# Minibinder replacements against a response regulatory domain-containing protein

The target is a response regulatory domain-containing protein, or one domain of it: MTDKIYILVAEDDADDRYLLETAFTEKGFKEKLTFVENGVELMDHLKRIHPGASSTEGPLPCFIMLDLNMPKKDGREVLKEIKEDPRYKKIPVIVFTTTKNEQEISRCYELGANTYVVKPVGFESLLQTIEDIRTYWFKTARRPQ

The starting binder is: NPSDELEAIYLKTKELAVEAVKKGSLKPLLDYFRKNREIIQQSPEWKSAIVEVIFTAYERGKALRQ

Predicted structure:
Amino acid sequence: MTDKIYILVAEDDADDRYLLETAFTEKGFKEKLTFVENGVELMDHLKRIHPGASSTEGPLPCFIMLDLNMPKKDGREVLKEIKEDPRYKKIPVIVFTTTKNEQEISRCYELGANTYVVKPVGFESLLQTIEDIRTYWFKTARRPQ
Amino acid sequence: NPSDELEAIYLKTKELAVEAVKKGSLKPLLDYFRKNREIIQQSPEWKSAIVEVIFTAYERGKALRQ
Repeated sequence: MTDKIYILVAEDDADDRYLLETAFTEKGFKEKLTFVENGVELMDHLKRIHPGASSTEGPLPCFIMLDLNMPKKDGREVLKEIKEDPRYKKIPVIVFTTTKNEQEISRCYELGANTYVVKPVGFESLLQTIEDIRTYWFKTARRPQ
Repeated sequence: NPSDELEAIYLKTKELAVEAVKKGSLKPLLDYFRKNREIIQQSPEWKSAIVEVIFTAYERGKALRQ
């Protein structure tokens, strides 16, 4: 697992996952989406790639798209765990969720979120949002290795 | 004929949308849309109609799960 480029997406709603795949296809984006359905699965995925503190054997995701509202382990708990762990804290985390609450937005940035994006209403708005996220993180931003 | 083909895609999309709401999954509907994306993209008017059917099914399905 030495050269896979992918985006890790934590989203519990199957239709939201399918819509995101469709948005990538519609825009012609070829990056792989790897899905997990809750915070426990997300952390388990990261641990399999980097089981030790100094492991370099697996590819980290290019970034994580994280829904806050997930079963088993809350997205806010997951965000905190990722950003407190030296193995994972360099991975960009984009919160992609429905809440517009200003206190929640501020809290996520305080916990170390790189970006907070409110899920848009409407398919055309979704396509534009996905294009903005993908273009920034794959074309504009320099990501850590 | 692209217009005839787009109308057929629209009608099939409507059929799949009804099934998507009944079965609680957009997957077959969205797979069909992606399969046909190249011809759908040729007509903004048909694309708008098809996308509206899809998004209505999505919203309907979300409402039923709450």

All structures and binding effects here are model predictions, and experiments might show something different.

## K27M+K62D

In the starting binder, the first parent, K27 rests against target Y18, and K62 forms salt bridges with target D13 and D16. Is it true that K27M+K62D would impair recognition?

Yes, predicted recognition is greatly impaired. The candidate has no reliable placement. Putting an acid beside two aspartates probably causes repulsion, although K27M may contribute.

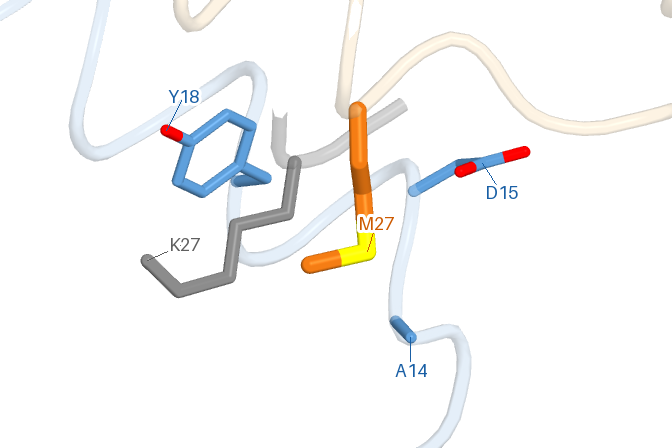
K27M near target D15 and Y18, with the old side chain gray, the new one orange and target residues blue. Dashes in these pictures mark polar contacts in a single prediction; the text goes by what most predictions agree on, which may be fewer bonds.

## L26E+R34P+R37V

Binder L26 touches target D15, R34 touches T22 and T25, and R37 touches T25 and E26, each also making hydrogen bonds. Does L26E+R34P+R37V bind more tightly than the parent?

No, predicted binding is far weaker. No dependable complex emerges. Proline may disrupt helix 2, and the new glutamate may repel target D15, but these effects cannot be separated.

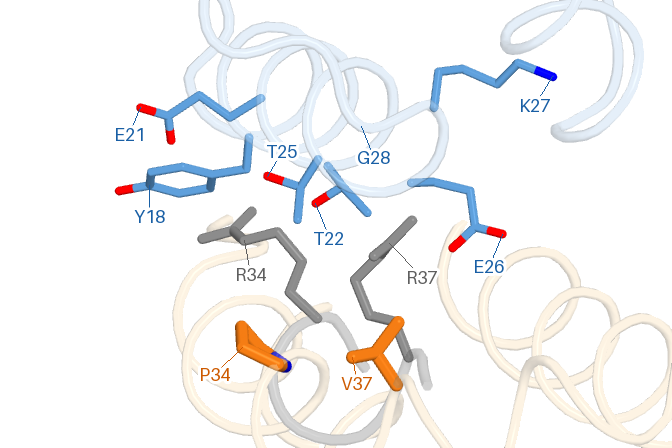
R34P and R37V, overlaid on the parent's pose, near target T22, T25 and E26.

## L26K

Binder L26 lies against target D15 and hydrogen-bonds to it through its backbone. How would L26K change the interaction?

It is predicted to weaken it. Lysine might seem a good partner for aspartate, but the binder's placement becomes uncertain. The position may need leucine's nonpolar packing.

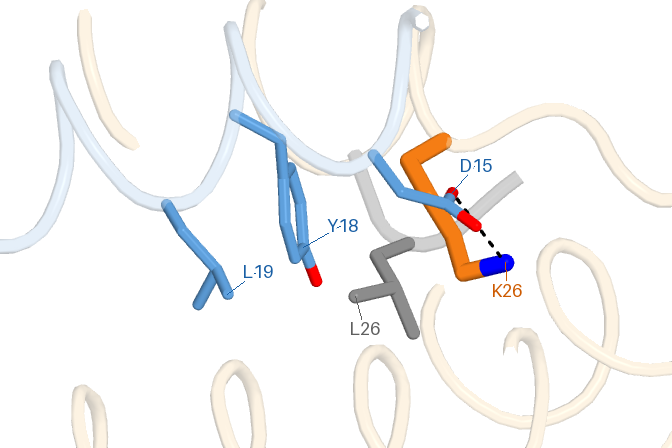
L26K beside target D15, Y18 and L19.

## L26F+F55L+R65K

Binder L26 touches target D15, F55 covers target V121, G122 and F123, and R65 pairs with target D13 and D15. Would L26F+F55L+R65K impair recognition?

Yes, modelled recognition suffers, so the starting binder remains the parent. Without a trustworthy pose, the cause could be crowding at 26, reduced coverage at 55 or loss of arginine's broad charged group.

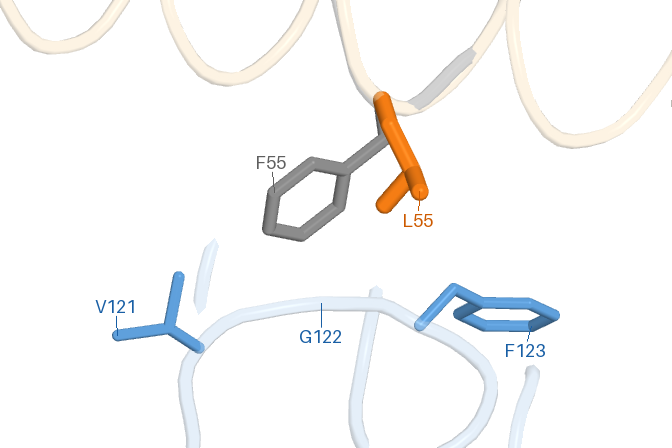
F55L, overlaid on the parent's pose, beside target V121, G122 and F123.

## F55W

F55, on binder helix 3, lies across target V121, G122 and F123, where a loop meets a helix. Does the F55W candidate bind more tightly?

Yes, it is predicted to bind far more tightly and becomes the parent. Tryptophan touches the same residues. Its larger ring system probably covers more of the surface around target G122, which has no side chain in the way.

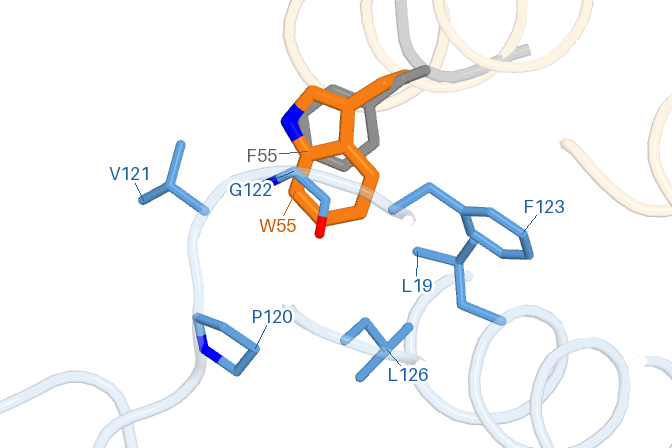
F55W among target L19, V121, G122, F123 and L126.

## R34L+R37L+V51T

Binder R34 touches target T22 and T25, and V51 touches target F123. Binder R37 hydrogen-bonds to the target backbone at T25 and E26 and forms a salt bridge with E26. How would R34L+R37L+V51T change the interaction?

It is expected to strengthen it, and all three replacements carry forward. L34 retains both threonine contacts, L37 keeps only packing against E26, and T51 adds packing and a hydrogen bond with target E124. The arginines' polar bonds appear dispensable here, though no single replacement can take the credit.

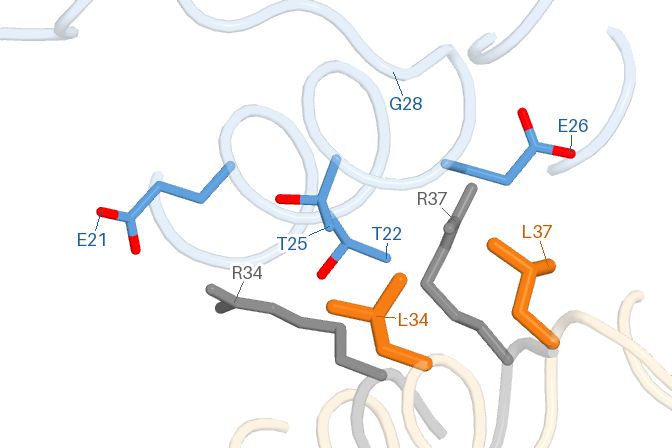
R34L and R37L near target T22, T25 and E26.

## L26R

Binder L26 now touches target L19 as well as D15, keeping its backbone hydrogen bond. Is it true that L26R would impair recognition?

Yes, computed recognition falls sharply. Arginine gains a salt bridge with D15 but loses the packing and the backbone bond. As with lysine, charge seems a poor substitute for a close nonpolar fit.

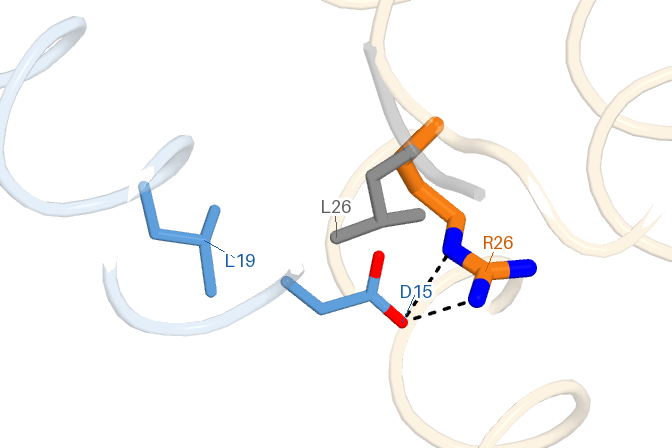
L26R beside target D15 and L19.

## W55Y

Binder W55 covers target V121, G122 and F123. Does W55Y bind more tightly than the parent?

No, predicted binding is weaker. Tyrosine keeps these contacts and adds a hydrogen bond to the G122 backbone, which suggests that ring area matters more here than an extra polar bond.

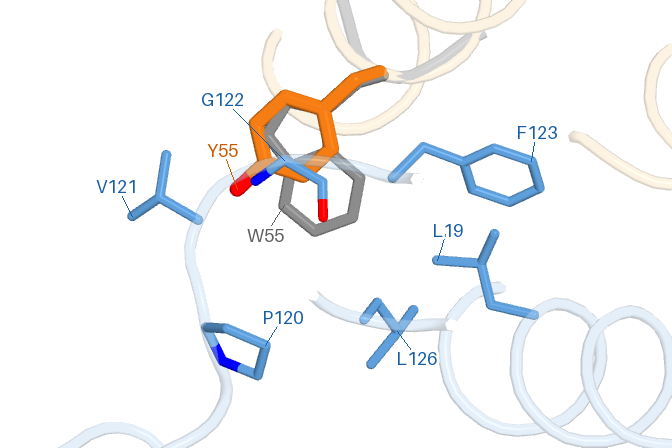
W55Y against target V121, G122 and F123.

## L29A+F33Y

On binder helix 2, L29 makes no consistent target contact, while F33 touches target T22, E26 and F123. How would L29A+F33Y change the interaction?

It is predicted to strengthen it, making this candidate the parent. Y33 keeps the packing and adds a hydrogen bond to E26. Elsewhere, binder W55 reaches target L126, and T51 loses its bond to target E124. The new hydroxyl plausibly helps, although A29, still off the interface, could act indirectly.

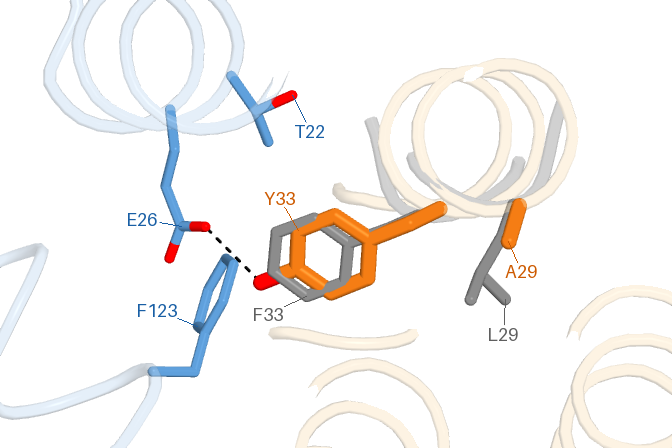
F33Y and L29A with target T22, E26 and F123.

## S25H+L26I+Y33L

Binder loop residue S25 grazes target D15 and Y18, L26 touches target D15 and L19, and Y33 meets target T22, E26 and F123. Would S25H+L26I+Y33L impair recognition?

Yes, the predicted loss is large. The binder finds no convincing placement. Removing tyrosine's ring and hydroxyl is one possible cause, but either other replacement could matter.

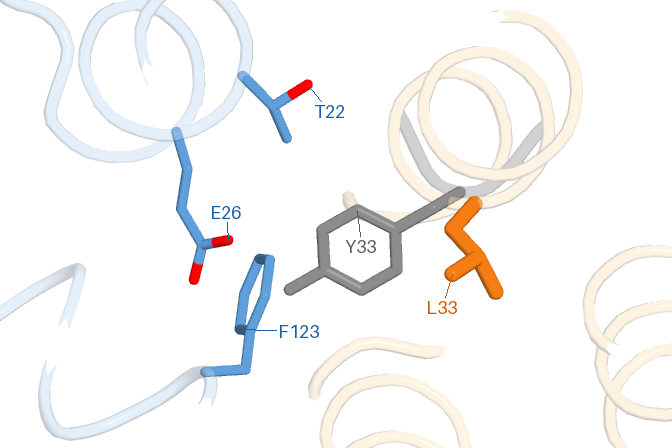
Y33L, overlaid on the parent's pose, near target T22, E26 and F123.

## L26I+L30F+Y33R

Binder L30 sits against target Y18, L19 and T22. On either side, binder L26 meets target D15 and L19, and Y33 meets T22, E26 and F123. Does L26I+L30F+Y33R bind more tightly?

No, modelled binding is much weaker. I26 adds target Y18, F30 adds target F123, and R33 forms a salt bridge with target E26. However, binder positions 33 and 34 lose target T22, and W55 loses L126. The new side chains may shift how the helices sit.

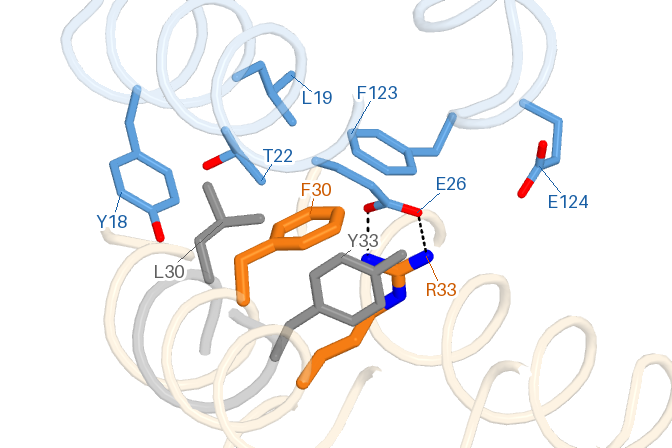
L30F and Y33R among target Y18, L19, T22, E26 and F123.

## L30I+Y33V

Binder L30 contacts target Y18, L19 and T22, while Y33 spans target T22, E26 and F123. How would L30I+Y33V change the interaction?

It is expected to weaken it greatly. I30 keeps leucine's partners, but V33 makes no lasting contact, and binder L26 and W55 lose some packing. Valine is probably too short, and both β-branched residues may destabilize the helix.

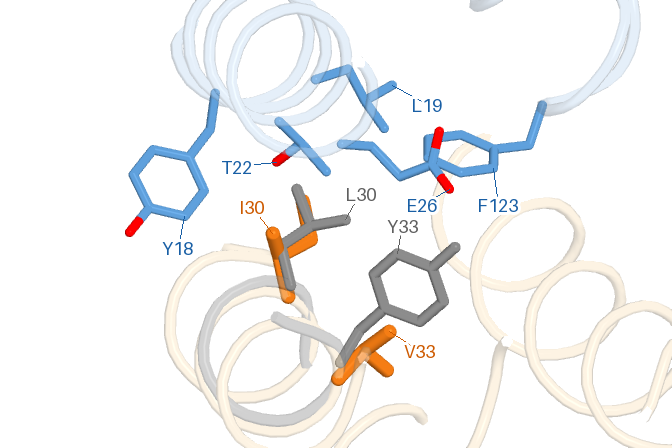
L30I and Y33V near target Y18, L19, T22, E26 and F123.

## L30H+L37H

Binder L30 nestles against target Y18, L19 and T22, and L37 leans on target E26. Is it true that L30H+L37H would impair recognition?

Yes, predicted recognition is far poorer. Both histidines make hydrogen bonds, but H30 loses packing with L19 and T22, and binder Y33 loses packing with target E26 and F123. The polar bonds apparently cannot repay that loss.

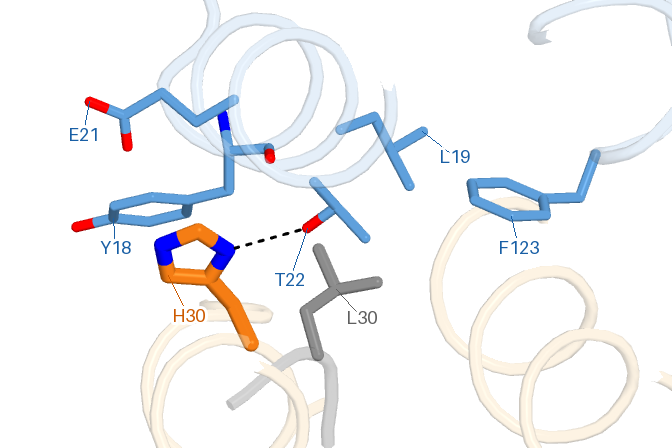
L30H among target Y18, L19, E21 and T22.

## L34E

Binder L34 touches target T22 and T25. Does L34E bind more tightly?

No, predicted binding is essentially unchanged, and the parent keeps leucine. Glutamate preserves both contacts and hydrogen-bonds to T22. The threonines, each bearing a methyl and a hydroxyl, seem to accept either chemistry.

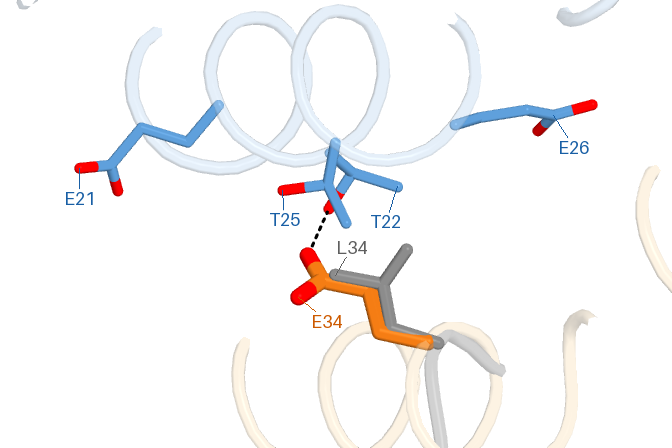
L34E beside target T22 and T25.

## L26V+K62Q

Binder L26 touches target D15 and L19. Binder K62 pairs with target D16 but sits near the target's positive K119. How would L26V+K62Q change the interaction?

By prediction, it likely wouldn't change it, so the parent stays. V26 keeps D15 and the backbone bond but loses L19. Q62 gives up the salt bridge and hydrogen-bonds to target D13, while binder S25 bonds to D15. These bonds and reduced repulsion may offset the losses.

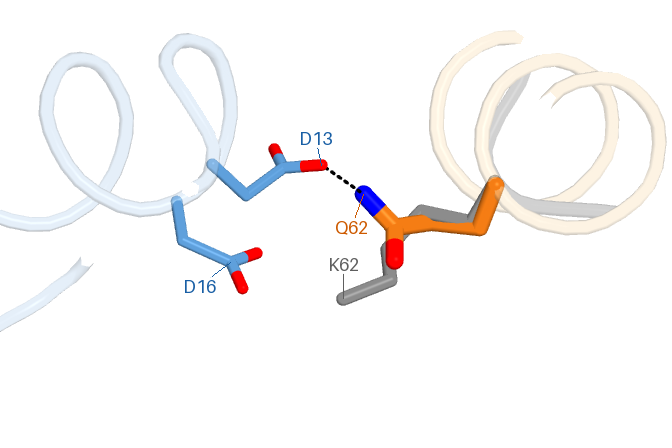
K62Q near target D13 and D16.

## E59R

E59, on binder helix 3, only brushes target V121. Would E59R impair recognition?

No, computed recognition stays steady, and the replacement is not kept. R59 has no persistent target contact, which probably explains why charge reversal is tolerated. Binder W55 loses target L126 at no evident cost.

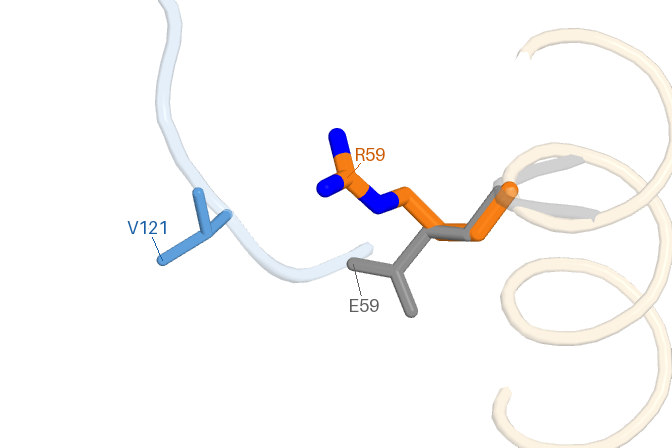
E59R near target V121.

## E7F+P28E

Neither E7, on binder helix 1, nor P28, on helix 2, regularly contacts the target. Does E7F+P28E bind more tightly than the parent?

No, predicted binding is far weaker. No reliable complex forms, and direct contacts don't explain why. The replacements may disturb the binder's own fold.

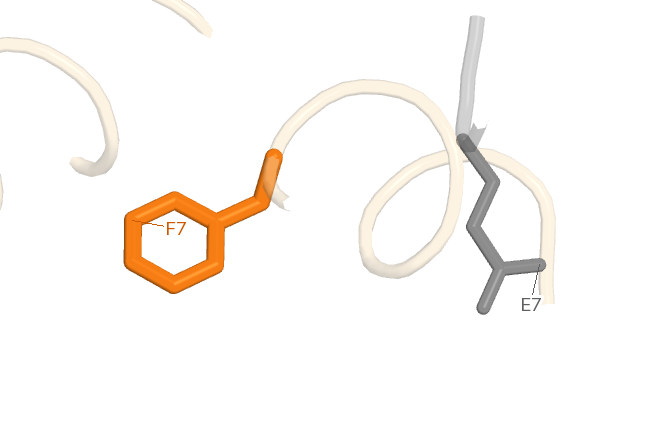
E7F, overlaid on the parent's pose, with no target residue close enough to draw.

## What this target wants from a binder

The best design carries L29A+F33Y+R34L+R37L+V51T+F55W and is predicted to bind far better than the start.

Its sequence is: NPSDELEAIYLKTKELAVEAVKKGSLKPALDYYLKNLEIIQQSPEWKSAITEVIWTAYERGKALRQ

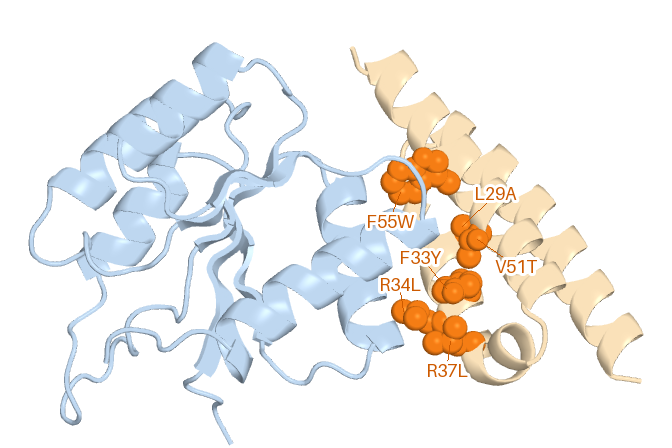
The final complex, with the target pale blue, the binder pale orange and side chains that differ from the start as orange spheres.

The predictions most clearly favor a large aromatic at binder position 55, over target V121, G122 and F123, where tryptophan outperforms phenylalanine and tyrosine. On helix 2, they favor an aliphatic residue at 26 against target D15 and L19, leucine at 30 against target Y18, L19 and T22, and tyrosine at 33 reaching target E26 and F123. The preferences at 30 and 33 rest on combined replacements, as do those for A29, L37 and T51.

Binder Y58, K62 and R65 complement the target's acidic D13, D15 and D16, and binder K47 pairs with target E26, though none is tested alone. There is some latitude at 34 and 59, and glutamine at 62 is tolerated alongside L26V.

The predictions disfavor positive charge at 26 and, more generally, trading close packing for extra polar bonds. Combined replacements also suggest avoiding an acid at 62, loss of the ring at 33, proline in the middle of helix 2, and the assumption that residues off the interface can be changed freely.